Biochemist: The target is the flagellar FliJ protein from Nannocystis: MDPKQQALQFYQSLGAADELSRKLLTRAAQVQRGRAAALQRRIDDLDKGGTPKEELAKLEAEMERRKTLAGNYDKLESVIGKAITLRAQLDEQKFK

The starting nanobody, numbered sequentially, is: EVQLVESGGGLVQAGGSLRLSCVASGITIRNLLLAWYRQPPGNERDWVATILASIIEYADSVKGRFTVSRDNAKNTLYLQMNSLEPEDTATYYCWDFGRKIWGQGTLVTVSS

Predicted starting complex, target first:
């Protein structure tokens, strides 16, 4: 693959990194946090009702998984933000 | 035509290691924005890691155990997985953000 074609493919790779993608990832993180909050409320209710600790532990693990997914979406959103910055720098160079 | 093909999956015991490969054709992977995702059985596809040029980020659950690297001469993206746990059982996919394509996936099963 020649250098011009490689540069075009790199530039096109940055084209998928946009502000809509960042907003969708932020919303995805908030959805997972909402699911975790709902699980916390369910755990609290079941605990009042005497649900066995082993059963509550499964729900607590799922709640923590949702919180972890939310954090992962935040990290990915940050990488996309860096890609947007690189694209803007390349666009300025290309069109100036 | 642009394609991504994952390989290297298999059955491994907990604590073990595997290296997955994602071989690209029709594009050169140098500096591209690429990612590894995984889909555990019966669950949604989860982000594992992303590489953009020299910037690498990992999901919290794999950080310190998994390493992403890229071999430009072989046009291959790697995922080195160490200290594997049963929770790492999933089909692993590579993803190209620019062309919005997935590979076919490679299955990793971690037994206890």
């Amino acid at each position: 693959m020649d250098p011009k074609q490689q540069a075009l493919q790199f530039y096109q790779s940055l084209g998928a990194a946009d502000e809509l993608s960042r907003k969708l990832l932020t919303r995805a993180a908030q959805v997972q946090r909402g699911r975790a909050a709902a699980l916390q409320r369910r755990i609290d209710d079941l605990d009042k009702g005497g649900t066995p600790k082993e059963e509550l532990a499964k729900l607590e693990a799922e709640m923590e998984r949702r919180k972890t997914l939310a954090g992962n979406y935040d990290k990915l959103e940050s990488v996309i933000g860096k890609a947007i910055t690189l694209r803007a720098q390349l666009d300025e160079q290309k069109f100036k | 035509e642009v394609q991504l093909v994952e390989s290297g999956g298999g059955l491994v015991q907990a604590g073990g290691s595997l290296r997955l490969s994602c071989v690209a054709s029709g594009i050169t992977i140098r500096n591209l924005l690429l990612a590894w995702y995984r889909q555990p059985p019966g669950n949604e596809r989860d982000w594992v890691a992303t590489i953009l040029a020299s910037i690498i980020e990992y999901a919290d659950s794999v950080k310190g155990r998994f390493t992403v690297s890229r071999d430009n001469a072989k046009n291959t993206l790697y995922l080195q997985m160490n200290s594997l746990e049963p929770e790492d059982t999933a089909t692993y996919y590579c993803w190209d953000f620019g062309r919005k394509i997935w590979g076919q996936g490679t299955l990793v099963t971690v037994s206890s």

Binding effects here, like the structures, are computational predictions rather than experimental measurements.

The first mutant is T28P/R99S. The binder's Thr28 in CDR1 grazes target Met1 and Gln9, and its Arg99 in CDR3 grazes Gln9, Gln12 and Ser13. Briefly, what happens to binding?

Structural biologist: The pair is predicted to impair it. No reliable pose emerges, and such light contacts don't explain why. The starting design remains the baseline.

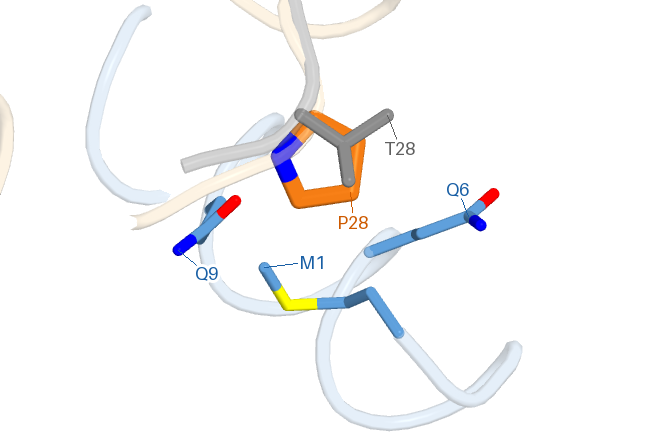
T28P overlaid on the baseline pose near target Met1, Gln6 and Gln9, with the old side chain gray, the new one orange and target residues blue. Only one of the repeated predictions is pictured each time, with dashes for its possible hydrogen bonds; the text counts only contacts that most of the models share.

Biochemist: In CDR3, Gly98 brushes target Gln12, Ser13 and Ala16, and Lys100 brushes Ala16. Is binding up, down or flat after G98S/K100V?

Structural biologist: Down, in the prediction, with no dependable pose. Losing glycine's flexibility or lysine's charge might matter, but the effects can't be separated.

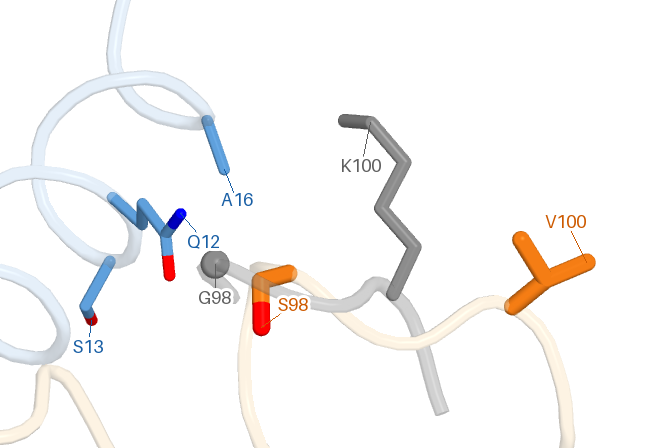
G98S/K100V with target Gln12, Ser13 and Ala16.

Biochemist: Arg30 in CDR1 just reaches target Gln6, while Leu52 in CDR2 rests against Phe10, Leu14 and Ala83. What is the net effect of R30G/L52Y?

Structural biologist: A predicted loss in binding. The placement is uncertain, and neither change can be blamed individually.

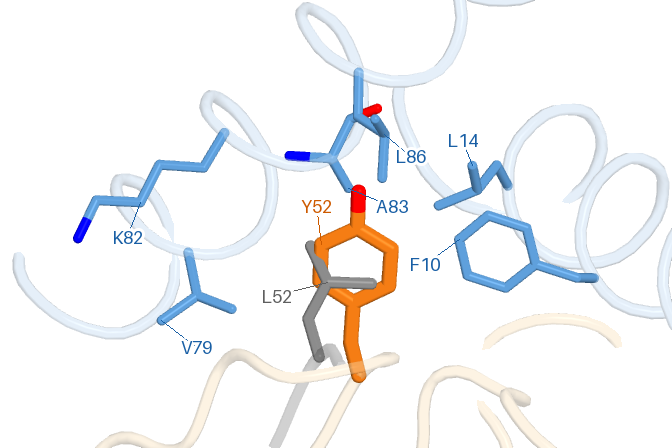
L52Y with target Phe10, Leu14 and Ala83.

Biochemist: Leu32 in CDR1 lies against target Gln9 and Ser13. Does L32H favour or disfavour complex formation?

Structural biologist: The model disfavours it and offers no trustworthy pose. A more polar, rigid ring may be a poor substitute for leucine's packing.

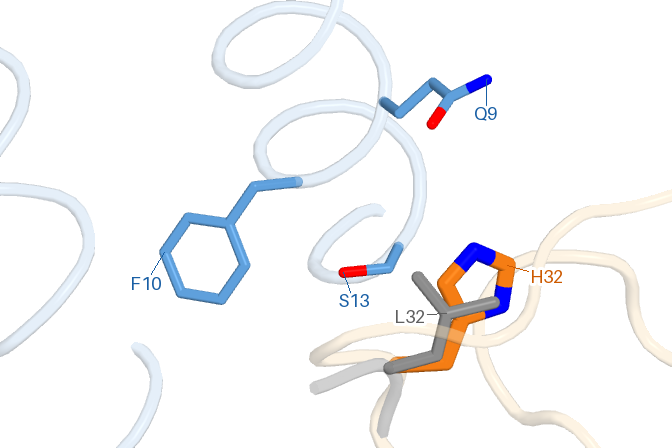
L32H with target Gln9, Phe10 and Ser13.

Biochemist: What does R99S do alone, replacing the arginine that skims target Gln9, Gln12 and Ser13?

Structural biologist: It impairs predicted binding, again without a credible pose. This change could therefore account for the T28P/R99S result, though the arginine's faint contacts don't reveal why it matters.

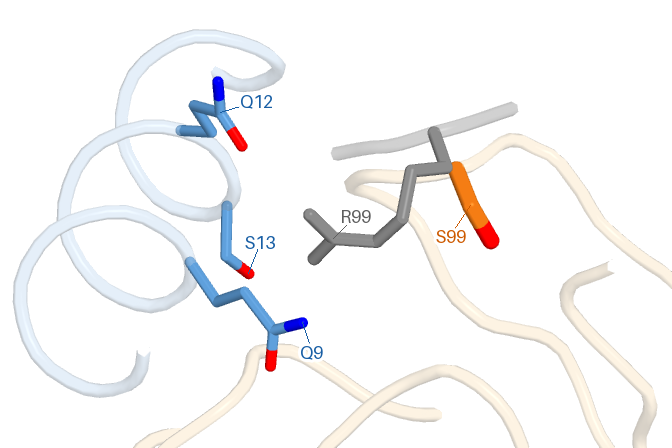
R99S with target Gln9, Gln12 and Ser13.

Biochemist: Glu57 in CDR2 sits against target Val79. Up, down or flat with E57W?

Structural biologist: Computed binding is up, and this becomes the baseline. Trp57 covers both Val79 and Ala83, a nonpolar helical patch that probably suits an indole better than a carboxylate.

The pose also shifts. The binder's Leu33 trades its backbone hydrogen bond to Ser13 for packing on Ala83, and Asn43 gains packing and a hydrogen bond with Arg65. Binder Thr50 leaves Leu76, and Ala59 loosens from Asn72.

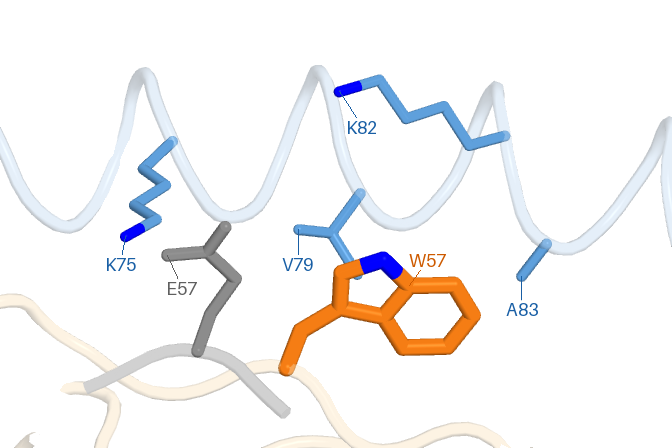
E57W with target Val79, Lys82 and Ala83.

Biochemist: Asn31 in CDR1 now hydrogen-bonds through its backbone to target Arg87, and Trp57 covers Val79 and Ala83. What is the net effect of N31Q/W57V?

Structural biologist: A loss in modelled binding, with no secure pose. Valine may be too small to span the patch, although the glutamine could also contribute.

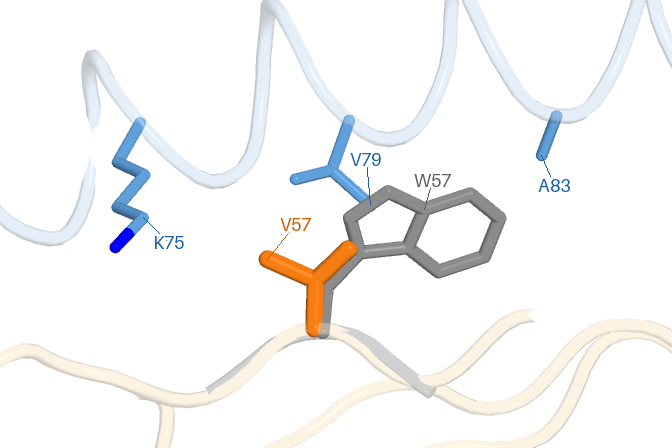
W57V overlaid on the baseline pose near target Lys75, Val79 and Ala83.

Biochemist: Lys100 in CDR3 donates a hydrogen bond to target Ser21. Is the complex favoured by K100W?

Structural biologist: It is strongly disfavoured in the prediction, and no convincing pose remains. A bulky ring probably can't reproduce the reach of lysine's flexible, charged side chain.

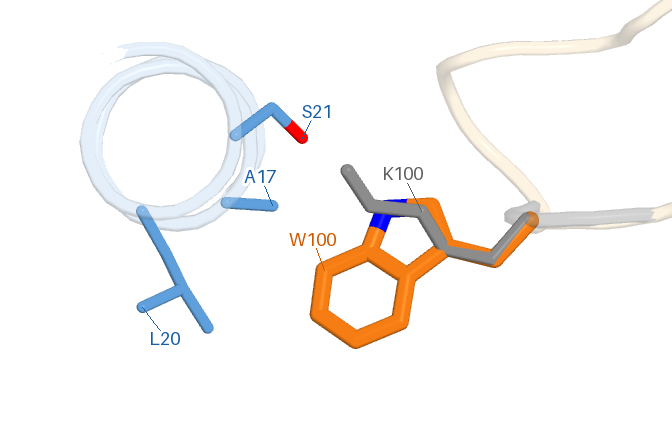
K100W overlaid on the baseline pose near target Ala17, Leu20 and Ser21.

Biochemist: Briefly, what does N31F do, replacing the asparagine whose backbone bonds to target Arg87?

Structural biologist: It has essentially no predicted effect. Phe31 leans on Gln6 instead, and the binder's Leu33 picks up Leu14. The new packing may simply offset the lost bond, and Asn31 stays.

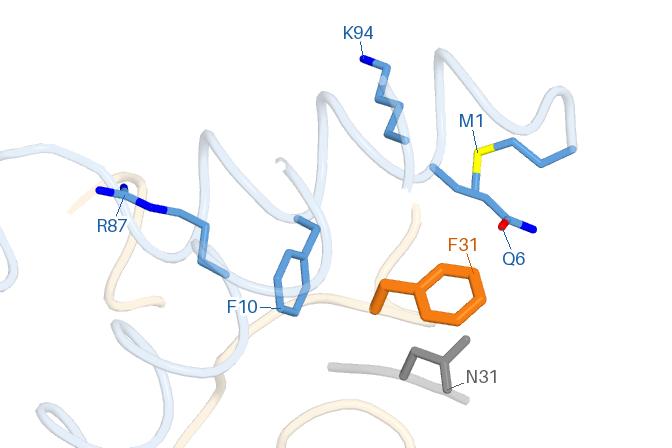
N31F with target Gln6, Phe10 and Arg87.

Biochemist: Phe97 in CDR3 presses against target Ile80. Which way does binding go after F97M?

Structural biologist: It stays about flat in the model. Met97 still meets Ile80, though the pose moves and the binder's Leu52 loses Arg87. Another sizeable hydrophobic side chain apparently serves here, but the baseline keeps phenylalanine.

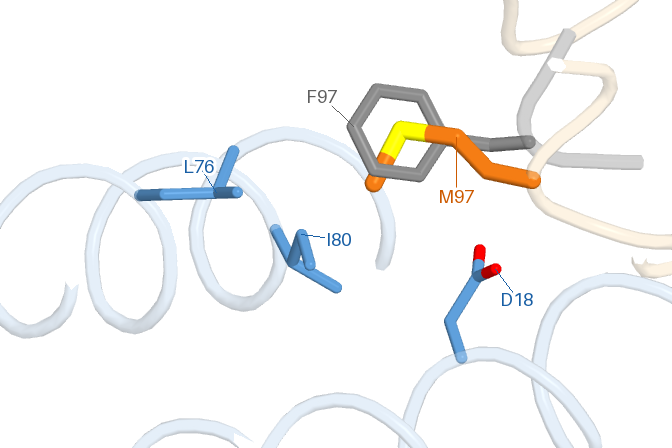
F97M with target Asp18, Leu76 and Ile80.

Biochemist: A59T/F97N alters that same Ile80 contact, along with Ala59 in CDR2, which hardly reaches target Asn72. What is the net effect?

Structural biologist: A large predicted loss, with no reliable pose. Since methionine is tolerated at 97, I suspect a short, polar amide suits Ile80 poorly, but A59T isn't cleared.

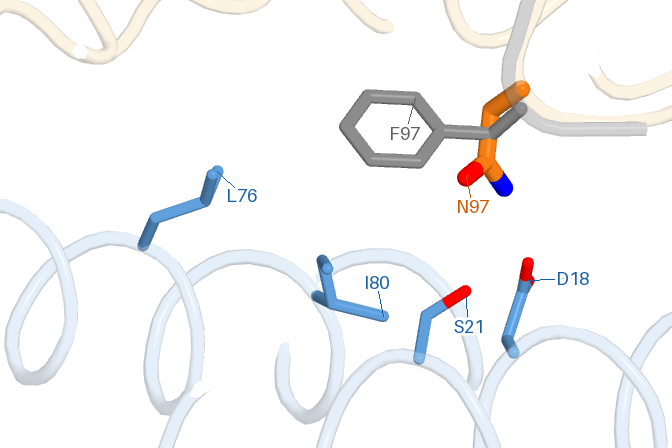
F97N overlaid on the baseline pose near target Ser21, Leu76 and Ile80.

Biochemist: Thr50 in CDR2 touches target Val79. Does T50V favour or disfavour the complex?

Structural biologist: The prediction favours it, so it joins the baseline. Val50 keeps that contact, and replacing a hydroxyl with a methyl plausibly suits the nonpolar neighbour while preserving shape. The binder's Trp47 gains a hydrogen bond to the backbone of Asn72 but leaves Val79, and Tyr58 loses its backbone bond to Lys75.

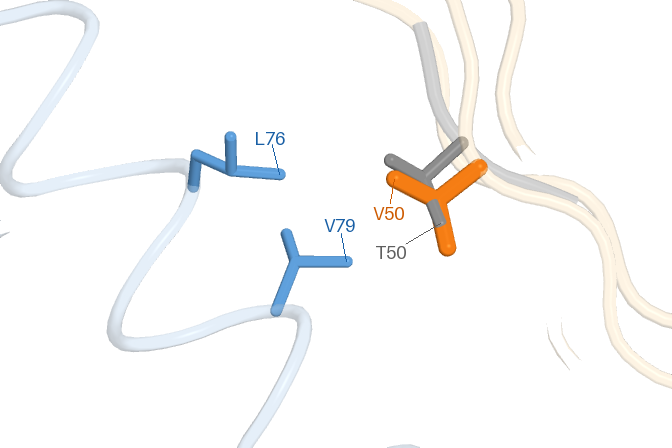
T50V with target Leu76 and Val79.

Biochemist: Leu33 in CDR1 rests on target Ala83, and Arg99 in CDR3 now lies against Phe10. In brief, L33V/R99Y and binding?

Structural biologist: Together they are expected to impair it severely, and the placement becomes uncertain. Valine may fall short of Ala83, or tyrosine may replace arginine poorly; this mutant can't distinguish the two.

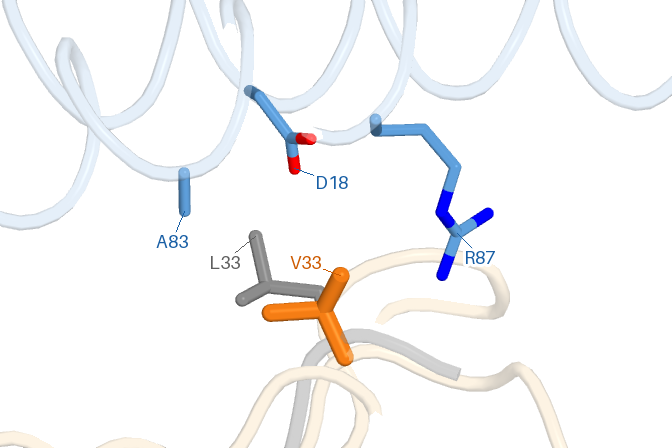
L33V overlaid on the baseline pose near target Asp18, Ala83 and Arg87.

Biochemist: Gly98 in CDR3 makes glancing contact with target Leu14 and Ala17. Up, down or flat for G98R?

Structural biologist: Roughly flat, by the computation. Arg98 lies against Phe10 and Leu14, but the binder's Arg99 loses Phe10. One arginine seems to take over from its neighbour, and the change isn't kept.

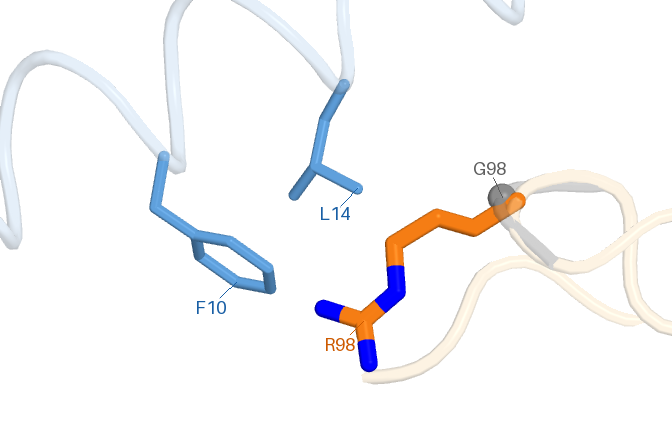
G98R with target Phe10 and Leu14.

Biochemist: In CDR2, Leu52 now contacts target Ala83, Leu86 and Arg87, and Ile55 contacts Leu86. What does L52G/I55L do overall?

Structural biologist: It brings a large loss in predicted binding, without a dependable pose. Removing the side chain at 52 probably leaves a gap against the helix, though I55L may contribute.

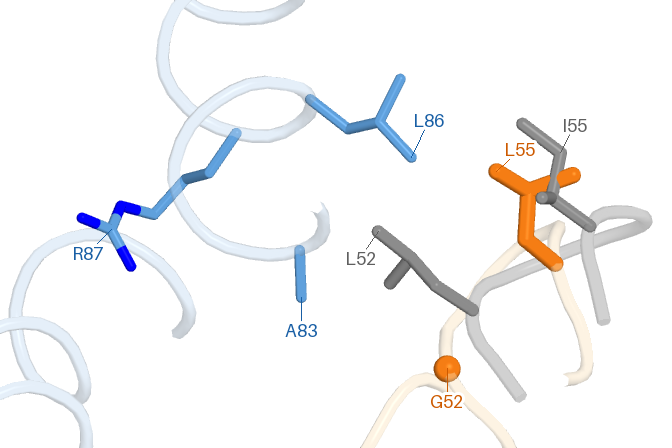
L52G/I55L with target Ala83, Leu86 and Arg87.

Biochemist: Is complex formation favoured by I55E, replacing that isoleucine beside target Leu86?

Structural biologist: Favoured, according to the model, and it enters the baseline. Glu55 still packs against Leu86, presumably through its methylene groups, while the binder's Arg99 loses Phe10. No new salt bridge appears, so the contacts don't explain the gain.

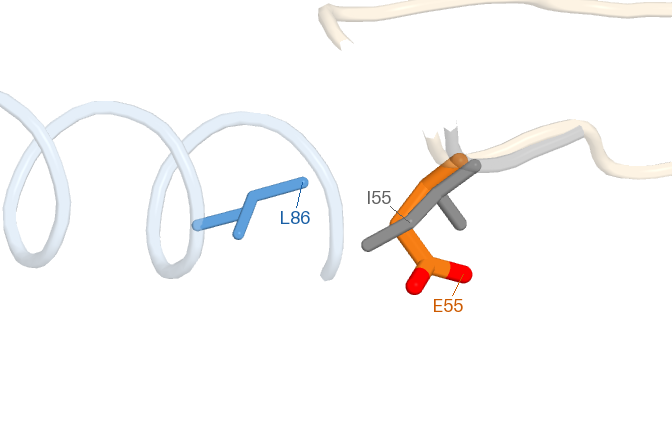
I55E with target Leu86.

Biochemist: What about L52Y alone, with Leu52 still against target Ala83, Leu86 and Arg87?

Structural biologist: No appreciable effect on binding is predicted. Tyr52 retains Leu86 and Arg87 but gives up Ala83. The ring appears to fit this pose without adding anything, so the baseline is unchanged.

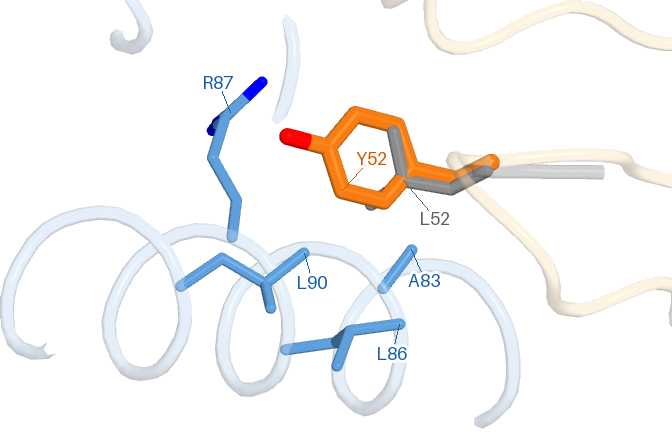
L52Y with target Ala83, Leu86, Arg87 and Leu90.

Biochemist: L52Y/K100R replaces that same leucine and also Lys100, which now hydrogen-bonds to the backbone of target Ala17. Up, down or flat?

Structural biologist: Up, in the prediction, and both changes are kept. Tyr52 again meets Leu86 and Arg87. Arg100 preserves the backbone bond, adds a hydrogen bond to Ser21, and packs along Ala17 and Leu20, plausibly because arginine offers more reach and more donors. As L52Y alone is neutral, K100R is the likely source of the gain, although it may depend on the tyrosine.

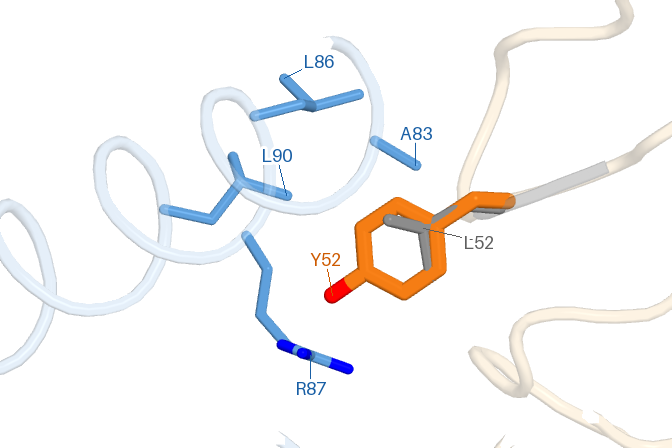
L52Y in the double mutant, with target Ala83, Leu86, Arg87 and Leu90.

Biochemist: Which design comes out best overall?

Structural biologist: That one, carrying T50V/L52Y/I55E/W57 changes in CDR2, the tryptophan coming from E57W, plus K100R in CDR3. It is predicted to bind far better than the start, with a confidently modelled interface.

Its sequence is: EVQLVESGGGLVQAGGSLRLSCVASGITIRNLLLAWYRQPPGNERDWVAVIYASEIWYADSVKGRFTVSRDNAKNTLYLQMNSLEPEDTATYYCWDFGRRIWGQGTLVTVSS

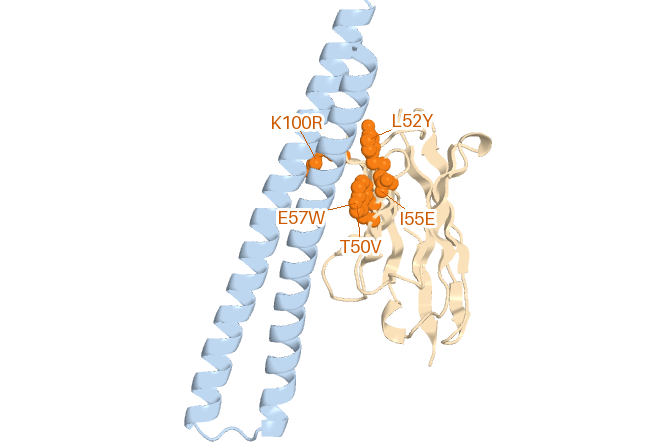
The whole final complex, with the target pale blue, the binder pale orange and side chains that differ from the start as orange spheres.

Biochemist: So what does this target want from a binder?

Structural biologist: The predictions favour nonpolar coverage of the helical face running through target Leu76, Val79, Ile80, Ala83 and Leu86. On the binder, that means valine at 50, a broad tryptophan at 57, and phenylalanine or methionine at 97, supported by Leu33 and Tyr37. Position 52 accepts leucine or tyrosine, while glutamate is preferred to isoleucine at 55 for reasons that remain unclear. At 100, they favour a long, positively charged hydrogen-bond donor, preferably arginine, reaching target Ala17, Leu20 and Ser21.

The unchanged framework also carries much of the modelled interface. Binder Glu44 forms salt bridges with target Arg35, Arg65 and Arg66, and Asp60 pairs with Lys75. Binder Asp46 and Trp47 hydrogen-bond to Asn72, with Trp47 also lying against Lys75 and Leu76.

The predictions argue against tryptophan at 100 and, in the starting pose, histidine at 32 or serine at 99. Glycine at 52, valine at 57 and asparagine at 97 also look risky, though each appears only alongside another change. Extra contact alone isn't enough, as positions 31 and 98 show: the predictions favour changes that suit the local surface while preserving most of the packing around it.